# Reshaping a minibinder against a LytTr domain protein

The target was a LytTr DNA-binding domain-containing protein from Pseudobacter ginsenosidimutans, possibly just one domain of it.

Target sequence: MEDATKKIALSFKYKCDNDIFLEKVFNMEINGIWFIDKVETSFPVYKAIMTSKNIYDIDPAYKIQLQCNTRMAAYILRKMESYFSSFYFSNIISSQRFYSRNGVLLKGSNLDVSLKRGGKPPPNKKAIDCFFDRL

Starting minibinder, 88 residues: MSKDKIKLKLKDGGKELDYSKLKKYFEEFLKESGLENITDPDDVDYDLLENRFEKFLAKKGYKVSEKNEKDLAVGIFQALDDYIKSRQ

The two are predicted to dock like this:
């Protein structure tokens, strides 16, 4: 409820001049598993968050809800980093815009721990790598 | 599998919860929540699970602060992994 002008602006600083990468990721399906819950998150809402100059200024109801589990999401989010200047876990968490497949706000500790779980690669890693290699 | 001592100092309770006790409470929590038959850790929504386990810990007198969330997440991760392995 407090005025957002007391916060430093938060932007992921998207690098591309077009929406092609954003559209491909929004529509990503890996082995029958969707990255984004397209019922809960429309592309315009996804794009507004991902390209905002200040995420704290956009409608607080705007959210990006995942459909994949947190471990798979953490890996995908890590692979997206090179398309932004400031798209890393601490900013993702600070945005308060990312929700688990059950509608729970993501916790930064779980993103980190999920990637390092048991020394095992995340599920679908090879297919995710292939997706990003073909962009 | 880290065998390092996982110690969770609960700020408001003054109590310390070591991994051995954390694991026992987590197993009790799984049974109480109808989740004792989990076989694939990748099917787990850890954000939801952690929120529910925090409520369970609060009933046991352990209040988790934001400063303890990473230690709790590591503890839950390890306890679930140990639980699944022990039942294979």
């Amino acid at each position: 409820m407090e005025d957002a002008t007391k916060k430093i602006a938060l932007s992921f600083k998207y690098k591309c001049d077009n929406d092609i990468f954003l559209e491909k990721v929004f529509n990503m399906e890996i082995n029958g598993i969707w990255f984004i819950d397209k019922v809960e998150t429309s592309f315009p809402v996804y794009k507004a968050i991902m390209t905002s100059k200040n995420i704290y200024d956009i409608d607080p109801a705007y959210k990006i809800q995942l459909q994949c589990n947190t471990r798979m999401a953490a890996y995908i989010l890590r692979k997206m980093e090179s398309y932004f200047s400031s798209f890393y876990f601490s900013n993702i968490i600070s945005s308060q815009r990312f929700y688990s497949r059950n509608g729970v706000l993501l916790k930064g500790s779980n993103l980190d721990v999920s990637l390092k779980r048991g020394g095992k690669p995340p599920p679908n890693k090879k297919a995710i790598d292939c997706f990003f290699d073909r962009l | 599998m880290s065998k390092d001592k996982i110690k969770l100092k609960l700020k408001d309770g003054g109590k310390e919860l070591d991994y051995s006790k954390l694991k026992k409470y987590f197993e009790e929590f799984l049974k109480e929540s109808g989740l004792e038959n989990i076989t694939d850790p990748d099917d787990v929504d850890y954000d939801l699970l952690e929120n529910r386990f925090e409520k369970f810990l609060a009933k046991k007198g352990y209040k988790v602060s934001e400063k303890n969330e990473k230690d709790l997440a590591v503890g839950i991760f390890q306890a679930l992994d140990d639980y699944i392995k022990s039942r294979q």

The site on the target combined helices and loops, spanning Asn69 to Arg71 and much of the stretch from Ser100 to Pro123. All structures, and every verdict on whether binding rose, fell or held, came from computation rather than measurement.

Each step made one or two swaps in the parent, the best design so far. Swaps were carried forward only when the variant outperformed that parent.

## Step 1: F77Q

Glutamine replaced Phe77 in the binder's third helix. The starting design had no reliable bound model, so the phenylalanine's contacts were unknown. The swap was predicted to boost binding greatly and was kept. Gln77 lay against target Val113 and Arg117 and hydrogen-bonded to Ser114. Its amide, offering a bond that a phenyl ring cannot make, probably helped settle the helix.

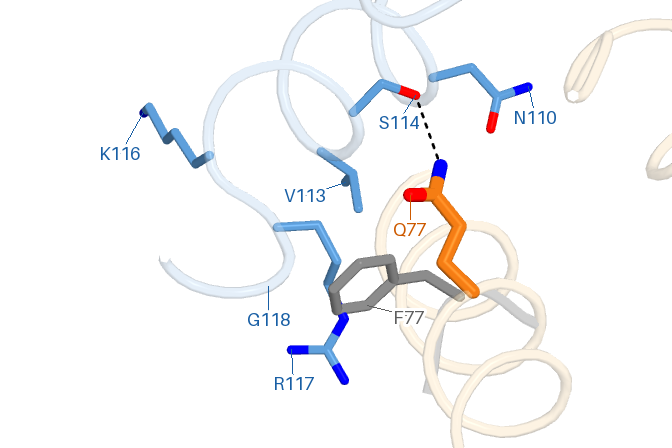
F77Q near target Val113, Ser114 and Arg117, with the old side chain gray, the new one orange and target residues blue. These views use one predicted model apiece and draw its polar contacts as dashes; a bond that most other predictions lack is treated as absent in the text.

## Step 2: Y46Q

Binder Tyr46, in helix 2, rested against target Thr70 and Asn110, with a backbone hydrogen bond to Thr70. Changing it to glutamine sharply diminished predicted binding. Gln46 only grazed target Asn110, Ser114 and Arg117, and binder Asp43 lost its salt bridge to target Arg101. The ring may have supported the neighboring loop.

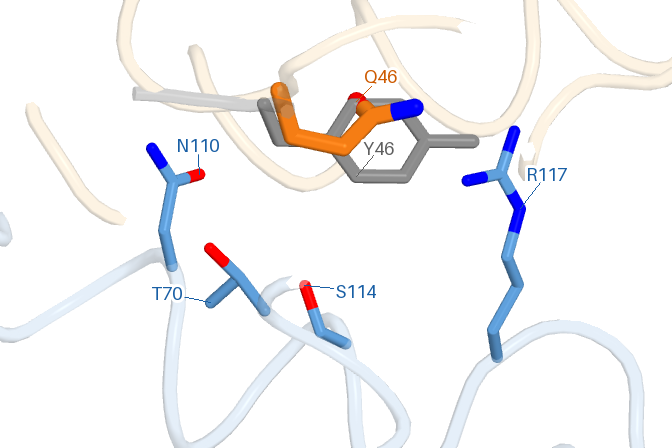
Y46Q beside target Thr70, Asn110, Ser114 and Arg117.

## Step 3: Y46S

The same tyrosine, lying on target Thr70 and Asn110, became serine. Binding was predicted to diminish greatly, and the binder could no longer be placed with confidence. Serine retains a hydroxyl but was presumably too small to fill the ring's space.

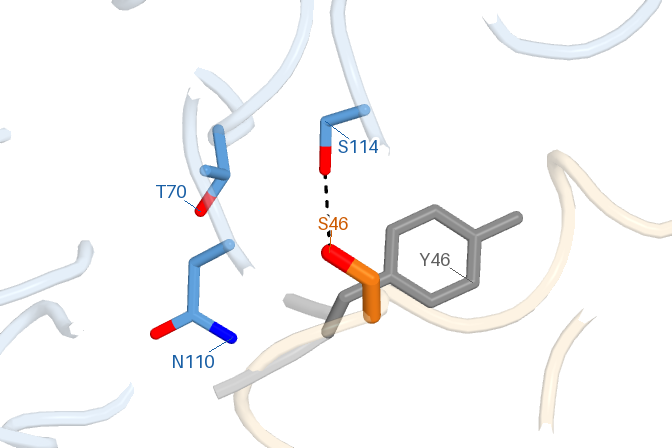
Y46S with target Thr70, Asn110 and Ser114.

## Step 4: E50H/E69D

Binder Glu50 in helix 2, which touched target Lys107 and hydrogen-bonded to Asn110, became histidine. Binder Glu69 in helix 3, which merely brushed target Ser109, became aspartate. Together the swaps were predicted to boost binding, and both entered the parent. His50 preserved the earlier contacts, while Asp69 gained a hydrogen bond to target Ser109. The shorter acid may have fitted better, though this step could not apportion credit.

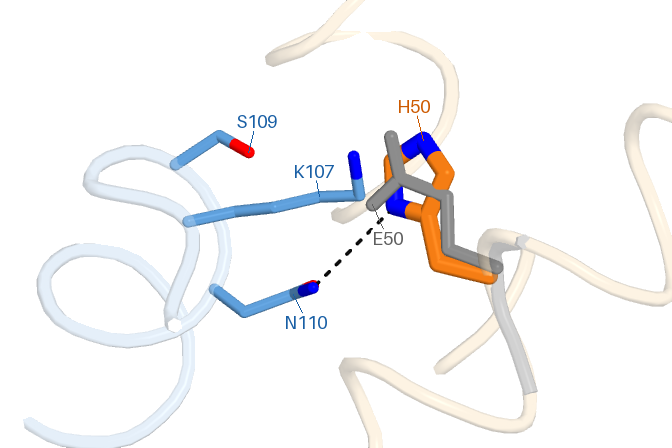
E50H near target Lys107, Ser109 and Asn110.

## Step 5: V44H

Histidine replaced Val44, a binder loop residue whose backbone hydrogen-bonded to target Thr70. This was predicted to diminish binding. The backbone bonds survived, so the contacts did not explain the loss.

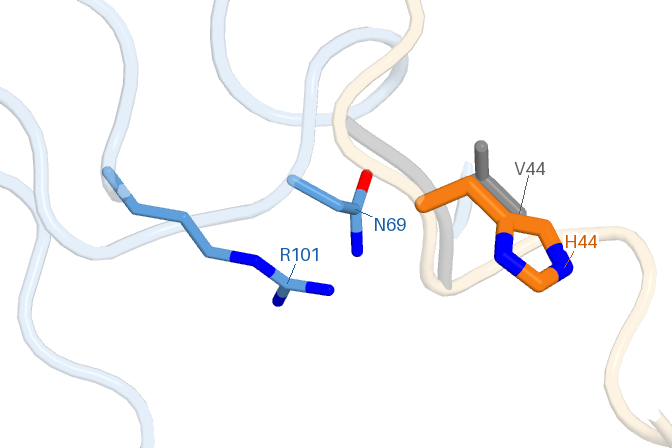
V44H beside target Asn69 and Arg101.

## Step 6: D47E

Binder Asp47, in helix 2, nestled against target Val104 and Leu106 and hydrogen-bonded to Asn110 and the Lys107 backbone. Lengthening it to glutamate greatly diminished computed binding. Glu47 reached target Thr70 but gave up Asn110, while the binder loop lost its Val44 bonds to target Thr70 and its salt bridge to Arg101. With charge unchanged, the extra methylene probably displaced the loop.

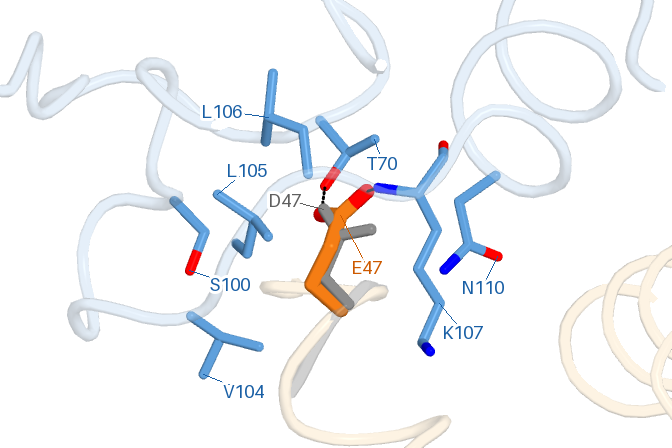
D47E among target Thr70, Val104, Leu106, Lys107 and Asn110.

## Step 7: D43S/Q77M

Serine replaced binder Asp43, the loop's salt-bridge partner for target Arg101. Methionine replaced binder Gln77, which touched target Val113 and now hydrogen-bonded to both Ser114 and Arg117. The pair was predicted to diminish binding. Ser43 kept only a backbone bond to target Arg101, and Met77 made broader contact but lost the side-chain hydrogen bonds. Either polar loss could have been responsible.

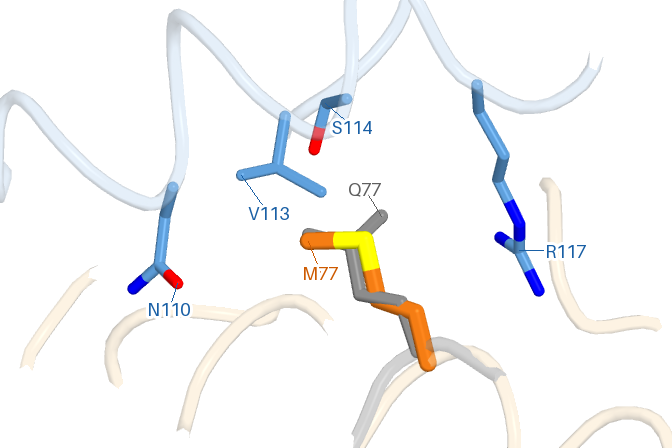
Q77M with target Asn110, Val113, Ser114 and Arg117.

## Step 8: Q77F

Binder Gln77, bonded to target Ser114 and Arg117, reverted to phenylalanine. Predicted binding diminished steeply. The ring still lay against target Val113 and Arg117 but formed no hydrogen bonds, and binder Val44 lost its hold on target Thr70. As in step 1, nonpolar contact alone seemed insufficient here.

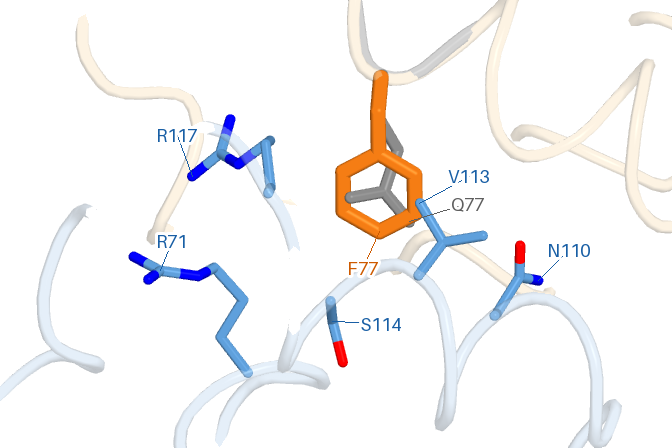
Q77F near target Val113, Ser114 and Arg117.

## Step 9: K70L/D81Y

In binder helix 3, Lys70, which touched target Val113, became leucine, and Asp81, salt-bridged to target Arg117, became tyrosine. These swaps were predicted to diminish binding. Leu70 met target Ser109 instead, and Tyr81 only skimmed target Gly118 and Lys120. The binder loop also lost its Arg101 salt bridge and Thr70 bonds to the target. The new contacts apparently did not compensate, but neither swap was tested alone.

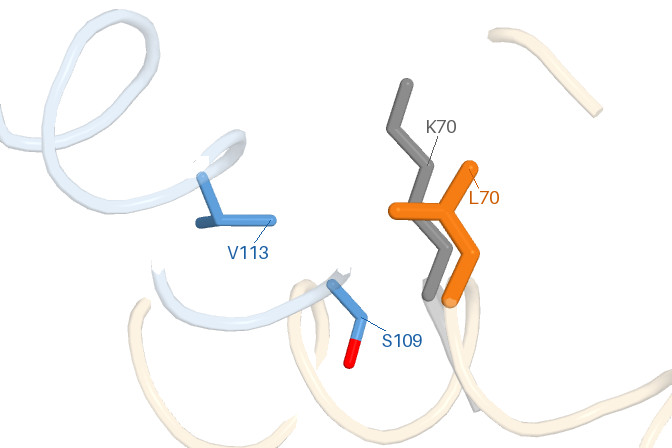
K70L beside target Ser109 and Val113.

## Step 10: D45L/D81R

Leucine replaced binder loop residue Asp45, which hydrogen-bonded to target Ser100 and Asn102, and arginine replaced binder Asp81, the partner of target Arg117. Modelled binding diminished greatly, and no dependable complex emerged. Leucine cannot make those side-chain bonds, and arginine would face a like charge; either might have unsettled the interface.

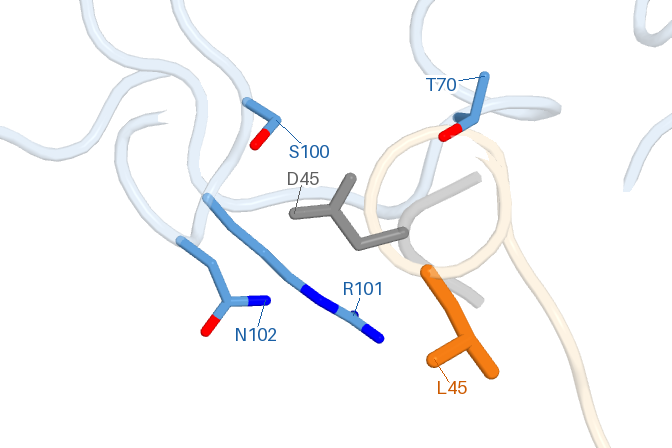
D45L, overlaid on the earlier design's pose, near target Ser100, Arg101 and Asn102.

## Step 11: V44T/A73G

Binder Val44, backbone-bonded to target Thr70, became threonine, while Ala73 in helix 3, resting on target Ser109, became glycine. The combination diminished predicted binding. Thr44 kept the backbone bonds, but Gly73 scarcely reached target Asn110 and Val113. Gains elsewhere, including a salt bridge from binder Glu54 to target Lys107, were not enough. Glycine may have cost packing and helix stability, although threonine could also have contributed.

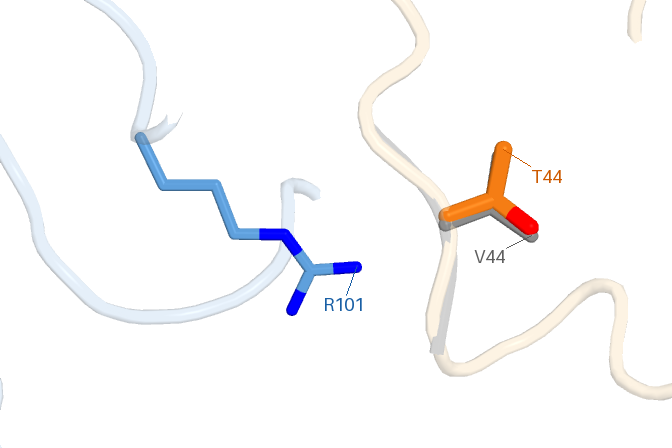
V44T beside target Arg101.

## Step 12: D43Y/Y46V

Tyrosine replaced binder Asp43, paired with target Arg101, and valine replaced binder Tyr46, which lay on target Thr70 and Asn110 and in this parent hydrogen-bonded to Arg117. This was predicted to diminish binding severely. Val46 still touched Thr70 and Asn110, but the Arg117 bond, the Arg101 salt bridge and binder Val44's backbone bonds vanished. Losing the charge, the ring or both probably loosened the loop.

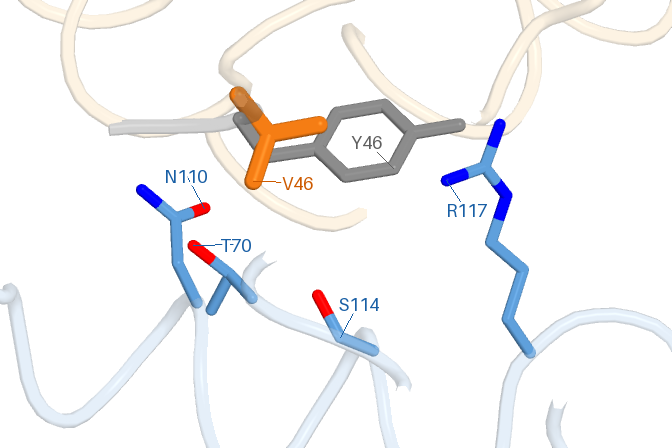
Y46V with target Thr70, Asn110, Ser114 and Arg117.

## Step 13: D81I

Binder Asp81, salt-bridged to target Arg117, became isoleucine. The swap was predicted to boost binding and joined the parent. Ile81 leaned on Arg117, which now paired with binder Asp42. Binder Ala73 gained contact with target Asn110, while binder Asp69 lost its bond to target Ser109. Arginine has a hydrocarbon stem and a charged tip, and this arrangement plausibly suited both.

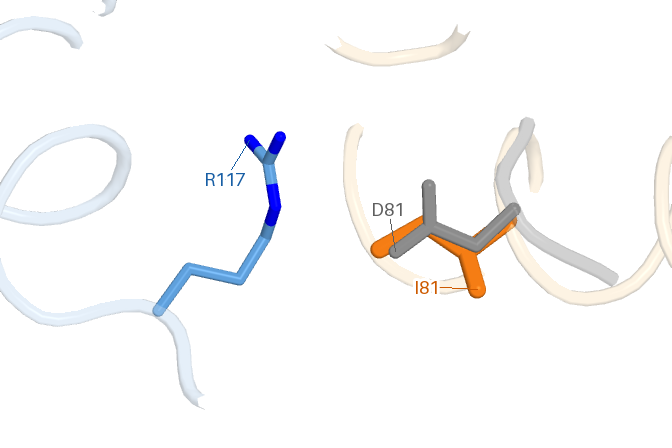
D81I next to target Arg117.

## Step 14: D69Q

In the new parent, binder Asp69 formed a salt bridge with target Lys107. Swapping it for glutamine was predicted to diminish binding greatly, leaving no trustworthy bound model. The lost charge was a likely cause, though added length may also have mattered.

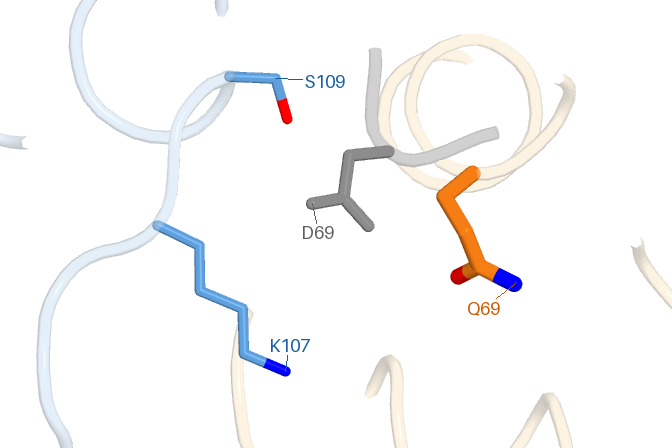
D69Q near target Lys107 and Ser109.

## Step 15: Y46E/I81V

Glutamate replaced binder Tyr46, on target Thr70 and Asn110, and valine replaced binder Ile81, on target Arg117. Computed binding diminished sharply. Val81 kept its contact, and Glu46 bonded to target Thr70, Arg71, Ser114 and Arg117. However, it left Asn110, and the binder loop lost its salt bridge to target Arg101 and a backbone bond to Thr70. New polar bonds seemingly could not replace the ring, though valine's share was unresolved.

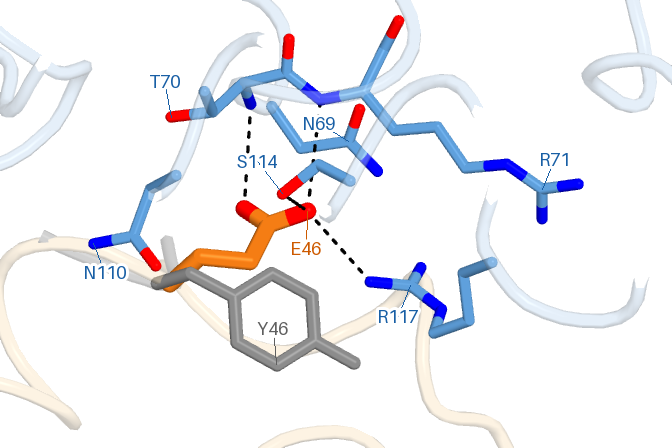
Y46E among target Thr70, Arg71, Asn110, Ser114 and Arg117.

## Step 16: H50E

Binder His50, which touched target Lys107 and hydrogen-bonded to Asn110, reverted to glutamate. The reversal was predicted to diminish binding greatly, and the binder's placement became uncertain. Histidine therefore mattered in this parent. Glutamate had made the same contacts earlier, so they did not reveal why.

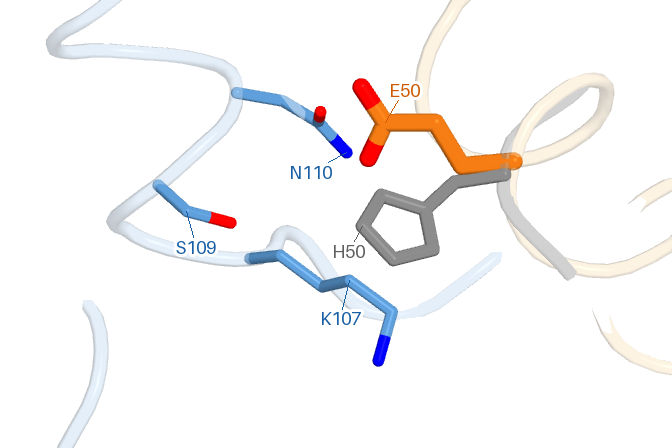
H50E, overlaid on the earlier design's pose, near target Lys107, Ser109 and Asn110.

## What this target wants from a binder

The best design came from step 13 and carried E50H/E69D/F77Q/D81I. Its interface was modelled confidently, and its predicted binding far exceeded that of the start.

Final sequence: MSKDKIKLKLKDGGKELDYSKLKKYFEEFLKESGLENITDPDDVDYDLLHNRFEKFLAKKGYKVSEKNDKDLAVGIQQALIDYIKSRQ

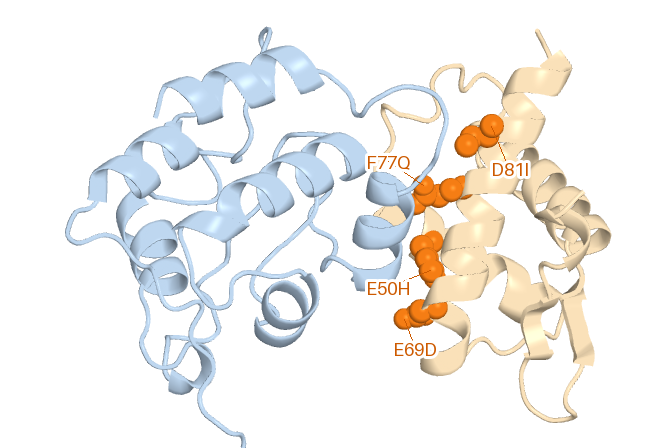
The final complex, with the target pale blue, the binder pale orange and side chains that differ from the start as orange spheres.

The predictions favored an acidic binder loop: Asp42 paired with target Arg71 and Arg117, Asp43 paired with target Arg101, and Asp45 bonded to target Ser100 and Asn102. Within it, Val44 held target Thr70 through its backbone. In binder helix 2, they favored an aromatic Tyr46 against target Thr70 and Asn110, a short acid at 47, and histidine at 50.

In binder helix 3, the preferred set was aspartate at 69 for target Lys107, glutamine at 77 for target Ser114 and Arg117, and isoleucine at 81 against that same arginine. Binder Ala73 and Val74 added small nonpolar contacts.

The predictions argued against replacing the ring at binder position 46, lengthening 47, returning glutamate to 50, neutralizing 69 or making 77 nonpolar. Variants that gained contacts while weakening the loop's hold on target Thr70 or Arg101 consistently fared worse.